Engineer: The target is a bacterial HicA family toxin from a type II toxin-antitoxin system: MKRIDLLKAIEKMGCVLIRHGGRHDWYQNPKTKVSQPVPRHREIKEPLARHIIKLLGNPDDDESTSKPR

The starting nanobody, numbered sequentially rather than by an antibody scheme, is: QVQLVESGGGLVQPGGSLRLSCAASGFTSDNYIVNWYRQVPGQGLEWVTSIDDDGYSHYADSVKGRFTVSRDNPKSTVSLQMNSLKPEDTGVYYCMAIDYDYDGEDHWGQGTQVTVSS

Computed backbone of the complex, before any changes:
């Protein structure tokens, strides 16, 4: 997945850039307050992109986090 | 195979402290991100904190100022120091790691129980 497409997806969910960190840009969903770093690479590995979208997603919209049990 | 093992949970009185550890093995580099989640019985997972490979961290508002996450890359461990514990901090604490260099997959520990009660 291209980084720009990942950013578009999380921005559609309402996530905003909160900090330009070390190797990553930090995004937060203001509804959940969850923050996750997003890599600066132009191409994001599909499993990573999928996890970032799930972690930053709204709980009501999908199963945003895989539960251990 | 990547494995995460949490430890350090237990029973503690309100106002007390605990230090959780997340021992990571099987990663090919230090370029992995660690999240801490907690789960109160009957509720979903709540994000607690994240720490990146450079040690930069963010906290949920409910724990900010009381919890400190740190990492020791030579030992492949991430620690969560929990101070001024409250009954509402009770739950099962999970570490989860994402390898940004290898597979980009999430890896979960089995969880460690933290109980804050008189």
């Amino acid at each position: 997945m291209k980084r720009i497409d990942l950013l578009k997806a999380i921005e559609k969910m309402g996530c905003v850039l909160i900090r330009h960190g070390g190797r990553h840009d930090w995004y937060q969903n203001p509804k959940t307050k969850v923050s996750q770093p997003v890599p600066r690479h132009r191409e994001i590995k599909e499993p990573l992109a999928r996890h970032i979208i799930k972690l930053l997603g709204n709980p009501d919209d999908d199963e945003s986090t895989s539960k251990p049990r | 195979q990547v494995q995460l093992v949490e430890s350090g949970g237990g029973l503690v009185q309100p106002g007390g402290s605990l230090r959780l550890s997340c021992a990571a093995s099987g990663f090919t580099s230090d370029n992995y991100i660690v999240n801490w989640y907690r789960q109160v019985p009957g509720q979903g997972l709540e994000w607690v904190t994240s720490i990146d490979d450079d040690g930069y961290s963010h906290y949920a508002d409910s724990v900010k100022g009381r919890f400190t996450v740190s990492r020791d890359n030579p030992k492949s461990t991430v620690s969560l120091q929990m101070n001024s514990l409250k009954p509402e901090d009770t739950g099962v604490y999970y570490c989860m790691a994402i390898d940004y260099d290898y597979d980009g997959e999430d890896h979960w520990g089995q969880g460690t129980q933290v109980t804050v009660s008189s």

Analyst: All structures and binding changes here are computed predictions, not lab measurements.

Engineer: The first variant is I98L in the binder's CDR3, where I98 has no reliably placed contacts. Is it a help, a hindrance, or neither?

Analyst: Neither, by the prediction. The binder finds no convincing position on the target with either side chain, so there are no contacts to interpret. The starting design remains our reference.

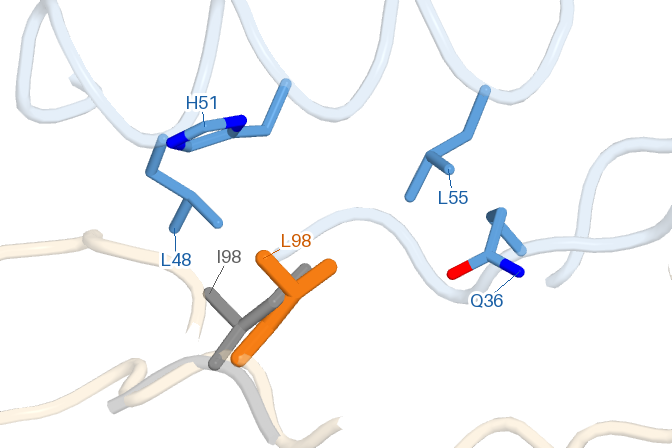
Binder I98L with target Q36, L48, H51 and L55, showing the old side chain in gray, the new in orange and target residues in blue. Each close-up shows one of several predicted models, with close polar atoms joined by dashes; the text counts only contacts that most of the models share.

Engineer: G104, also in CDR3, has no dependable contacts either. If we swap in G104Y, does the binder hold on any differently?

Analyst: Yes, it is predicted to hold on better, and this becomes the reference. The binder now has a defined position, with Y104 against target K45 and L48. The ring probably supplies a surface for their hydrocarbon portions that glycine cannot.

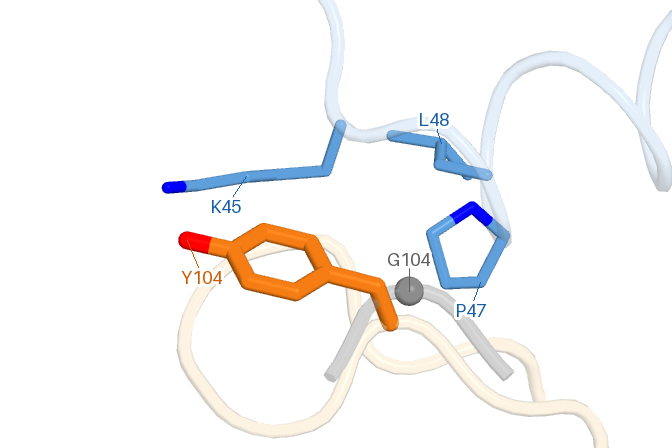
Binder G104Y with target K45, P47 and L48.

Engineer: In CDR2, S50 touches target W26 and hydrogen-bonds to Q36 and the S35 backbone, while binder D53 forms a salt bridge with target R23. If I introduce S50D and D53Y, does binding go down?

Analyst: Yes, predicted binding drops sharply, and the binder loses its defined position. Burying a charge at 50 or removing the salt bridge could be responsible, but this variant cannot separate them.

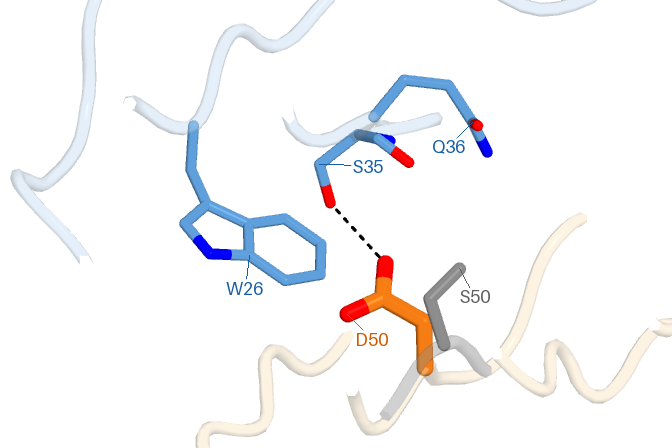
Binder S50D with target W26, S35 and Q36.

Engineer: Binder D54 in CDR2 grazes target G22, and binder I98 only brushes target Q36, L48, H51 and L55. Would D54E with I98L bind any differently from the reference?

Analyst: Yes, more strongly in the prediction, so both carry forward. E54 hydrogen-bonds to the backbone of target G22 and R23, and L98 settles against target L48 and H51. Longer reach and better hydrophobic fit may outweigh the hydrogen bonds lost from binder N31 and D52, though neither replacement can take sole credit.

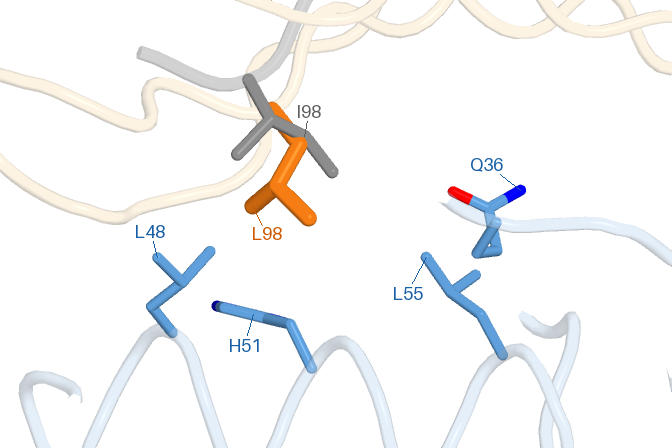
Binder I98L with target Q36, L48, H51 and L55.

Engineer: I33 in CDR1 rests on target P37, and H58 in CDR2 on target I18, R19, W26 and S35. What is your verdict on I33V with H58A?

Analyst: A predicted help, giving a new reference. V33 keeps target P37, while A58 retains only target W26. Binder D52 regains its hydrogen bond to target H24, and the binder's S57 backbone gains one to target R19. Smaller side chains may let CDR2 sit better.

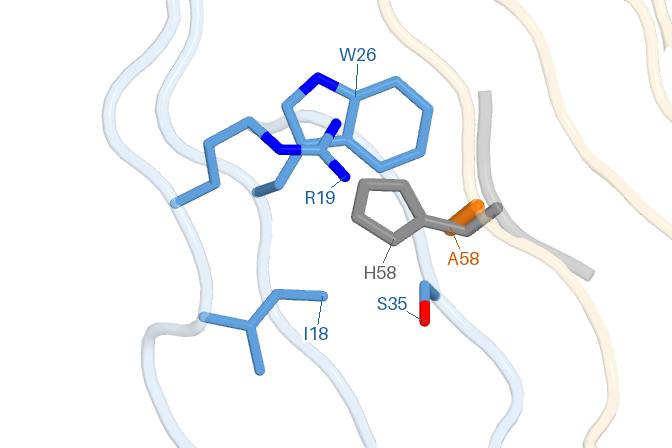
Binder H58A with target I18, R19, W26 and S35.

Engineer: Y56 in CDR2 lies against target R19, G21 and W26. Does Y56S change the binder's hold?

Analyst: Not really; the modelled hold is about the same, and the reference stands. Serine hydrogen-bonds to target R19 and W26, while binder D52 loses its bond to that tryptophan. The new polar contacts may roughly repay the loss of the ring.

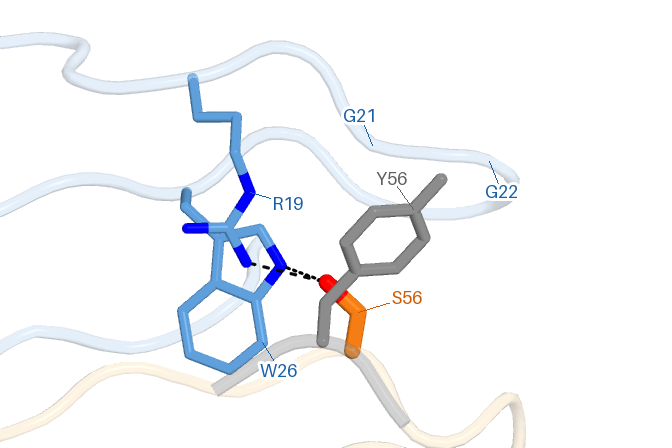
Binder Y56S with target R19, G21, G22 and W26.

Engineer: In CDR2, I51 skims target W26, while D52 touches it and hydrogen-bonds to both it and target H24. If I introduce I51M and D52Y, does binding go down?

Analyst: Yes, computed binding falls steeply. M51 makes no consistent contact, and Y52 lies against target W26, Q36 and P37. The binder shifts, separating its V33 from target P37 and breaking its N35 bond to target Q36. The bulky tyrosine may force that rearrangement.

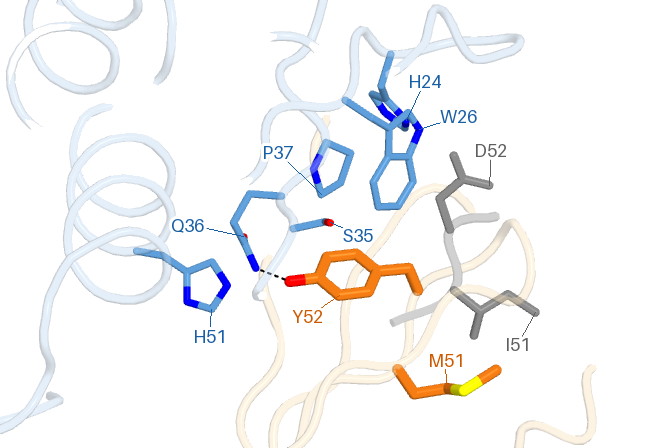
Binder D52Y and I51M with target H24, W26, Q36 and P37.

Engineer: E105 in CDR3 hydrogen-bonds to target H51. Would E105Q bind any differently from the reference?

Analyst: No, essentially no differently in the prediction, so E105 stays. Glutamine only brushes target P47 and H51, which suggests that neither this hydrogen bond nor the negative charge contributes much.

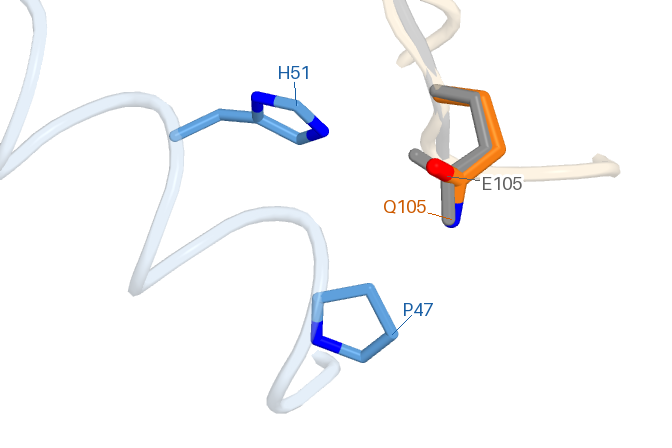
Binder E105Q with target P47 and H51.

Engineer: Back to binder D52, with its hydrogen bonds to target H24 and W26. Is D52Y alone a help, a hindrance, or neither?

Analyst: A large predicted hindrance, leaving no reliable placement on the target. This replacement is therefore damaging even without I51M. The site probably suits a short polar group much better than a large ring.

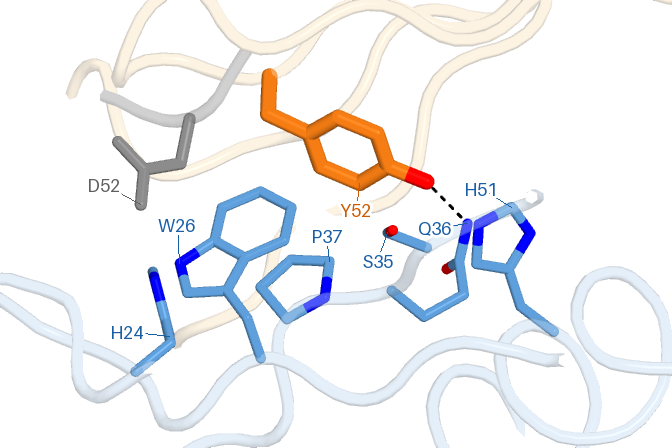
Binder D52Y with target H24, W26, Q36 and P37.

Engineer: Binder D53 pairs with target R23, and binder Y104 leans on target K45 and L48. If we swap in D53E and Y104G, does the hold change?

Analyst: Yes, it is expected to loosen greatly. E53 keeps the salt bridge and adds a hydrogen bond to target H24. G104 makes a backbone hydrogen bond with target L48, but the ring's packing is gone. Given the earlier gain from G104Y alone, that loss is the likelier cause.

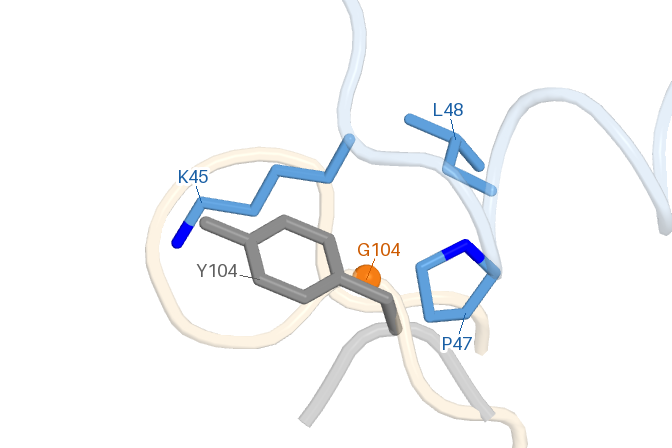
Binder Y104G with target K45, P47 and L48.

Engineer: N35 in CDR1 hydrogen-bonds to target Q36. Y100 in CDR3 nestles among target H24, P37, P39 and L48, hydrogen-bonding to the P37 backbone. Does binding go down with N35D and Y100F?

Analyst: Yes, predicted binding drops a long way. D35 still bonds to target Q36, and F100 keeps the ring contacts but lacks the hydroxyl for the backbone bond. Binder D52 and S57 also lose hydrogen bonds. The missing hydroxyl, the new interface charge, or both could be the cause.

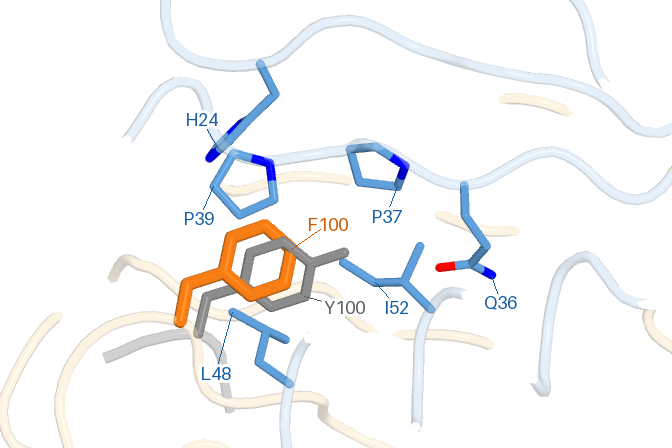
Binder Y100F with target H24, P37, P39 and L48.

Engineer: Binder S50 touches target W26 and bonds to S35 and Q36, while D106 in CDR3 rests on target H51. Would S50L with D106T bind any differently?

Analyst: Yes, more weakly, as modelled. L50 keeps target W26 but loses serine's hydrogen bonds, and T106 still meets target H51. Binder D52 also loses its bond to target H24. Leucine may be large enough to disturb CDR2, though the threonine could share the blame.

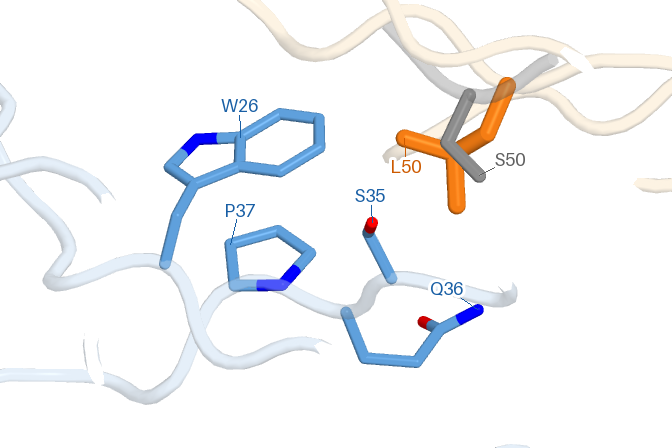
Binder S50L with target W26, S35, Q36 and P37.

Engineer: With binder D106 still against target H51 in the reference, what is your verdict on D106M alone?

Analyst: A help, according to the prediction, and it joins the reference. Methionine keeps target H51 and also reaches target P68. A flexible, nonpolar chain plausibly fits against those rings better than a short, charged one.

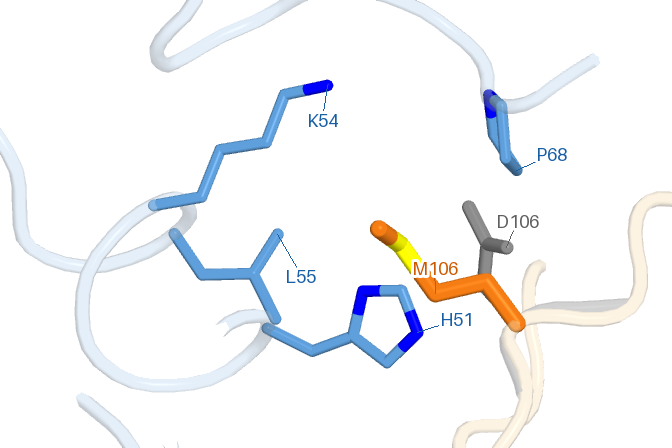
Binder D106M with target H51, K54, L55 and P68.

Engineer: N31 in CDR1 hardly reaches target H24, while binder L98 sits against target L48 and H51. Does the binder hold on differently with N31Y and L98P?

Analyst: Yes, its predicted hold is far weaker. Y31 meets target R23, and P98 keeps only target L48. The binder shifts, losing hydrogen bonds to target S35 and Q36. Proline may distort the CDR3 backbone, although its effect is not isolated.

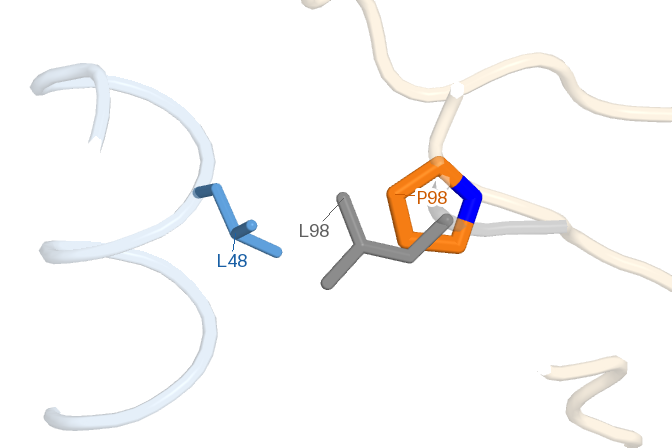
Binder L98P with target L48, the old binder laid onto the new pose.

Engineer: Binder S50 contacts target W26, S35 and Q36, and binder Y56 contacts target R19, G21 and W26. Y102 in CDR3 has no lasting contact. If I introduce S50V, Y56S and Y102D, does binding go down?

Analyst: No, predicted binding goes up, and all three carry forward. V50 and S56 touch target W26, S56 hydrogen-bonds to target R19, and D102 finds no steady partner. Compact valine may fit well enough to offset the lost hydrogen bonds at 50. Y56S alone was neutral earlier, but the contacts do not settle where this gain comes from.

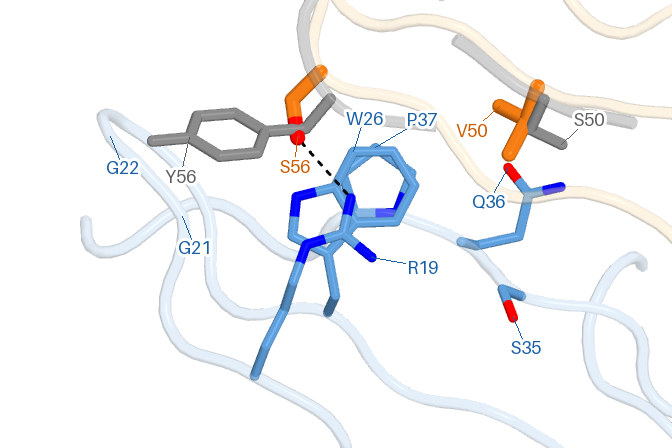
Binder S50V and Y56S with target R19, W26, S35 and Q36.

Engineer: Binder Y104 lies on target K45 and L48, and its backbone hydrogen-bonds to target H51. Would Y104K bind any differently from the reference?

Analyst: Yes, it is expected to bind more weakly. The backbone bond survives, but the side-chain packing disappears. Lysine lacks the broad ring, and its positive charge may be unwelcome near target K45.

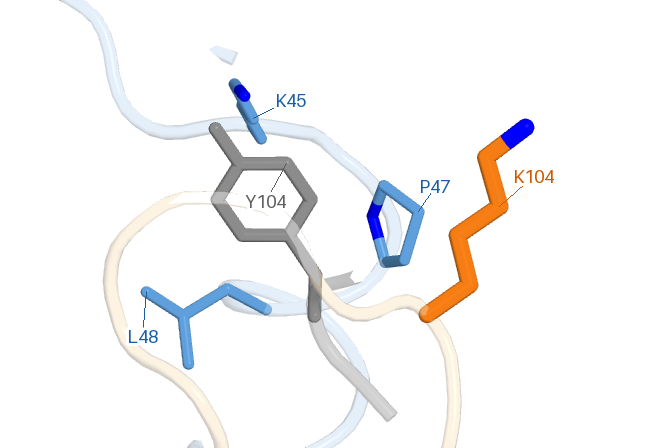
Binder Y104K with target K45, P47 and L48.

Engineer: Binder D52 engages target H24 and W26, binder L98 meets target L48 and H51, and binder Y104 covers target K45 and L48. Are D52G, L98E and Y104E together a help, a hindrance, or neither?

Analyst: A severe hindrance in the prediction, with no trustworthy binding position left. The variant removes a polar anchor and puts two charges beside the target's hydrophobic L48. Any of these could contribute.

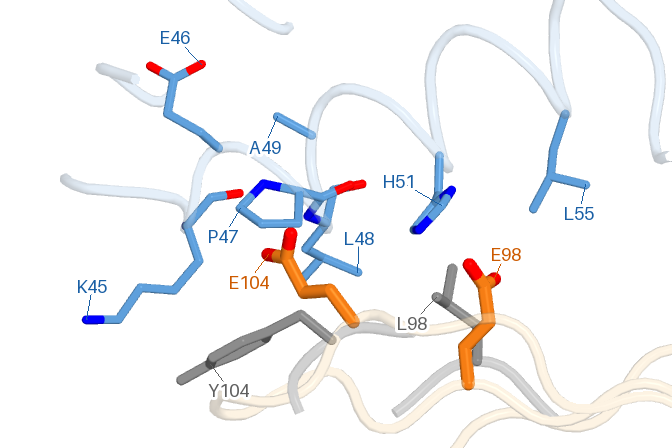
Binder Y104E and L98E with target K45, L48 and H51, the variant laid onto the earlier design's pose.

Engineer: Binder S56 bonds to target R19 and touches W26, while binder L98 rests on target L48 and H51. If we swap in S56G and L98A, does the hold change?

Analyst: Yes, the modelled hold weakens greatly. G56 only grazes its former partners, and A98 keeps target H51 but loses L48. Binder Y104 and E105 lose contacts too. Shortening both side chains probably leaves the interface underfilled, though their shares are unknown.

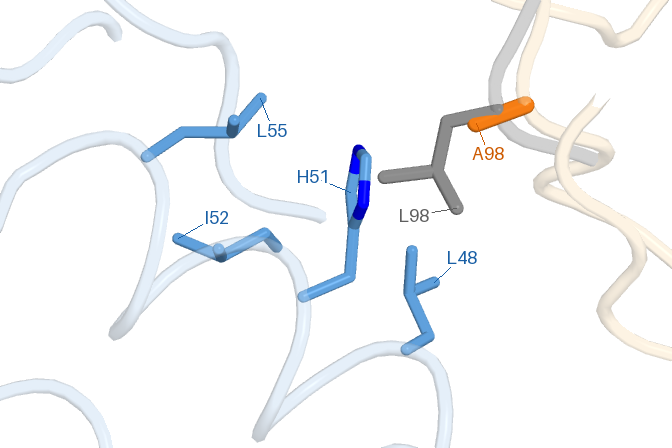
Binder L98A with target L48, H51, I52 and L55.

Engineer: Which design comes out best overall?

Analyst: The one carrying I33V, S50V, D54E, Y56S, H58A, I98L, Y102D, G104Y and D106M. It has a confidently modelled interface and is predicted to bind far better than the start: QVQLVESGGGLVQPGGSLRLSCAASGFTSDNYVVNWYRQVPGQGLEWVTVIDDEGSSAYADSVKGRFTVSRDNPKSTVSLQMNSLKPEDTGVYYCMALDYDDDYEMHWGQGTQVTVSS

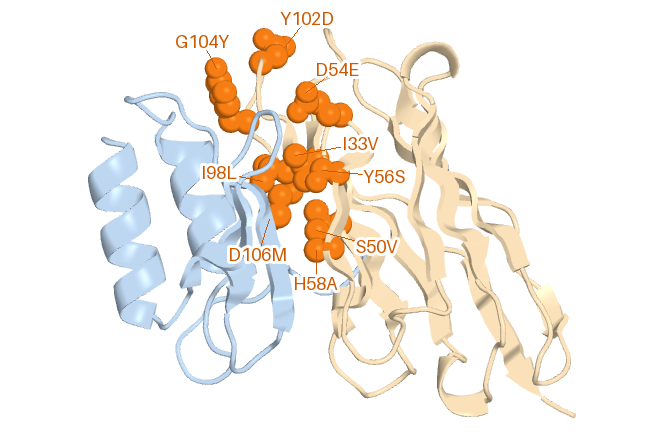
The whole final complex, with the target pale blue, the binder pale orange and side chains that differ from the start as orange spheres.

Engineer: So what does this target want from a binder?

Analyst: The predictions favor nonpolar CDR3 packing on the target helix around L48 and H51, using binder leucine at 98, tyrosine at 104 and methionine at 106. The last two have support from single replacements. Binder Y100 offers both a ring and a hydroxyl to target P37.

Around target R19, R23 and H24, they favor polar CDR2 partners: D52 and E54 for hydrogen bonds, D53 for a salt bridge, and either serine or tyrosine at 56. Compact binder residues V50 and A58 suit target W26. Binder N35 bonds to target Q36, and framework residues W47 and D61, never varied, contact target K33.

The predictions most clearly disfavor tyrosine at binder position 52 and losing the ring at 104. With less certainty, because the replacements came in combination, they also argue against aspartate or leucine at 50, proline, alanine or glutamate at 98, and pairing a charge at 35 with loss of the hydroxyl at 100.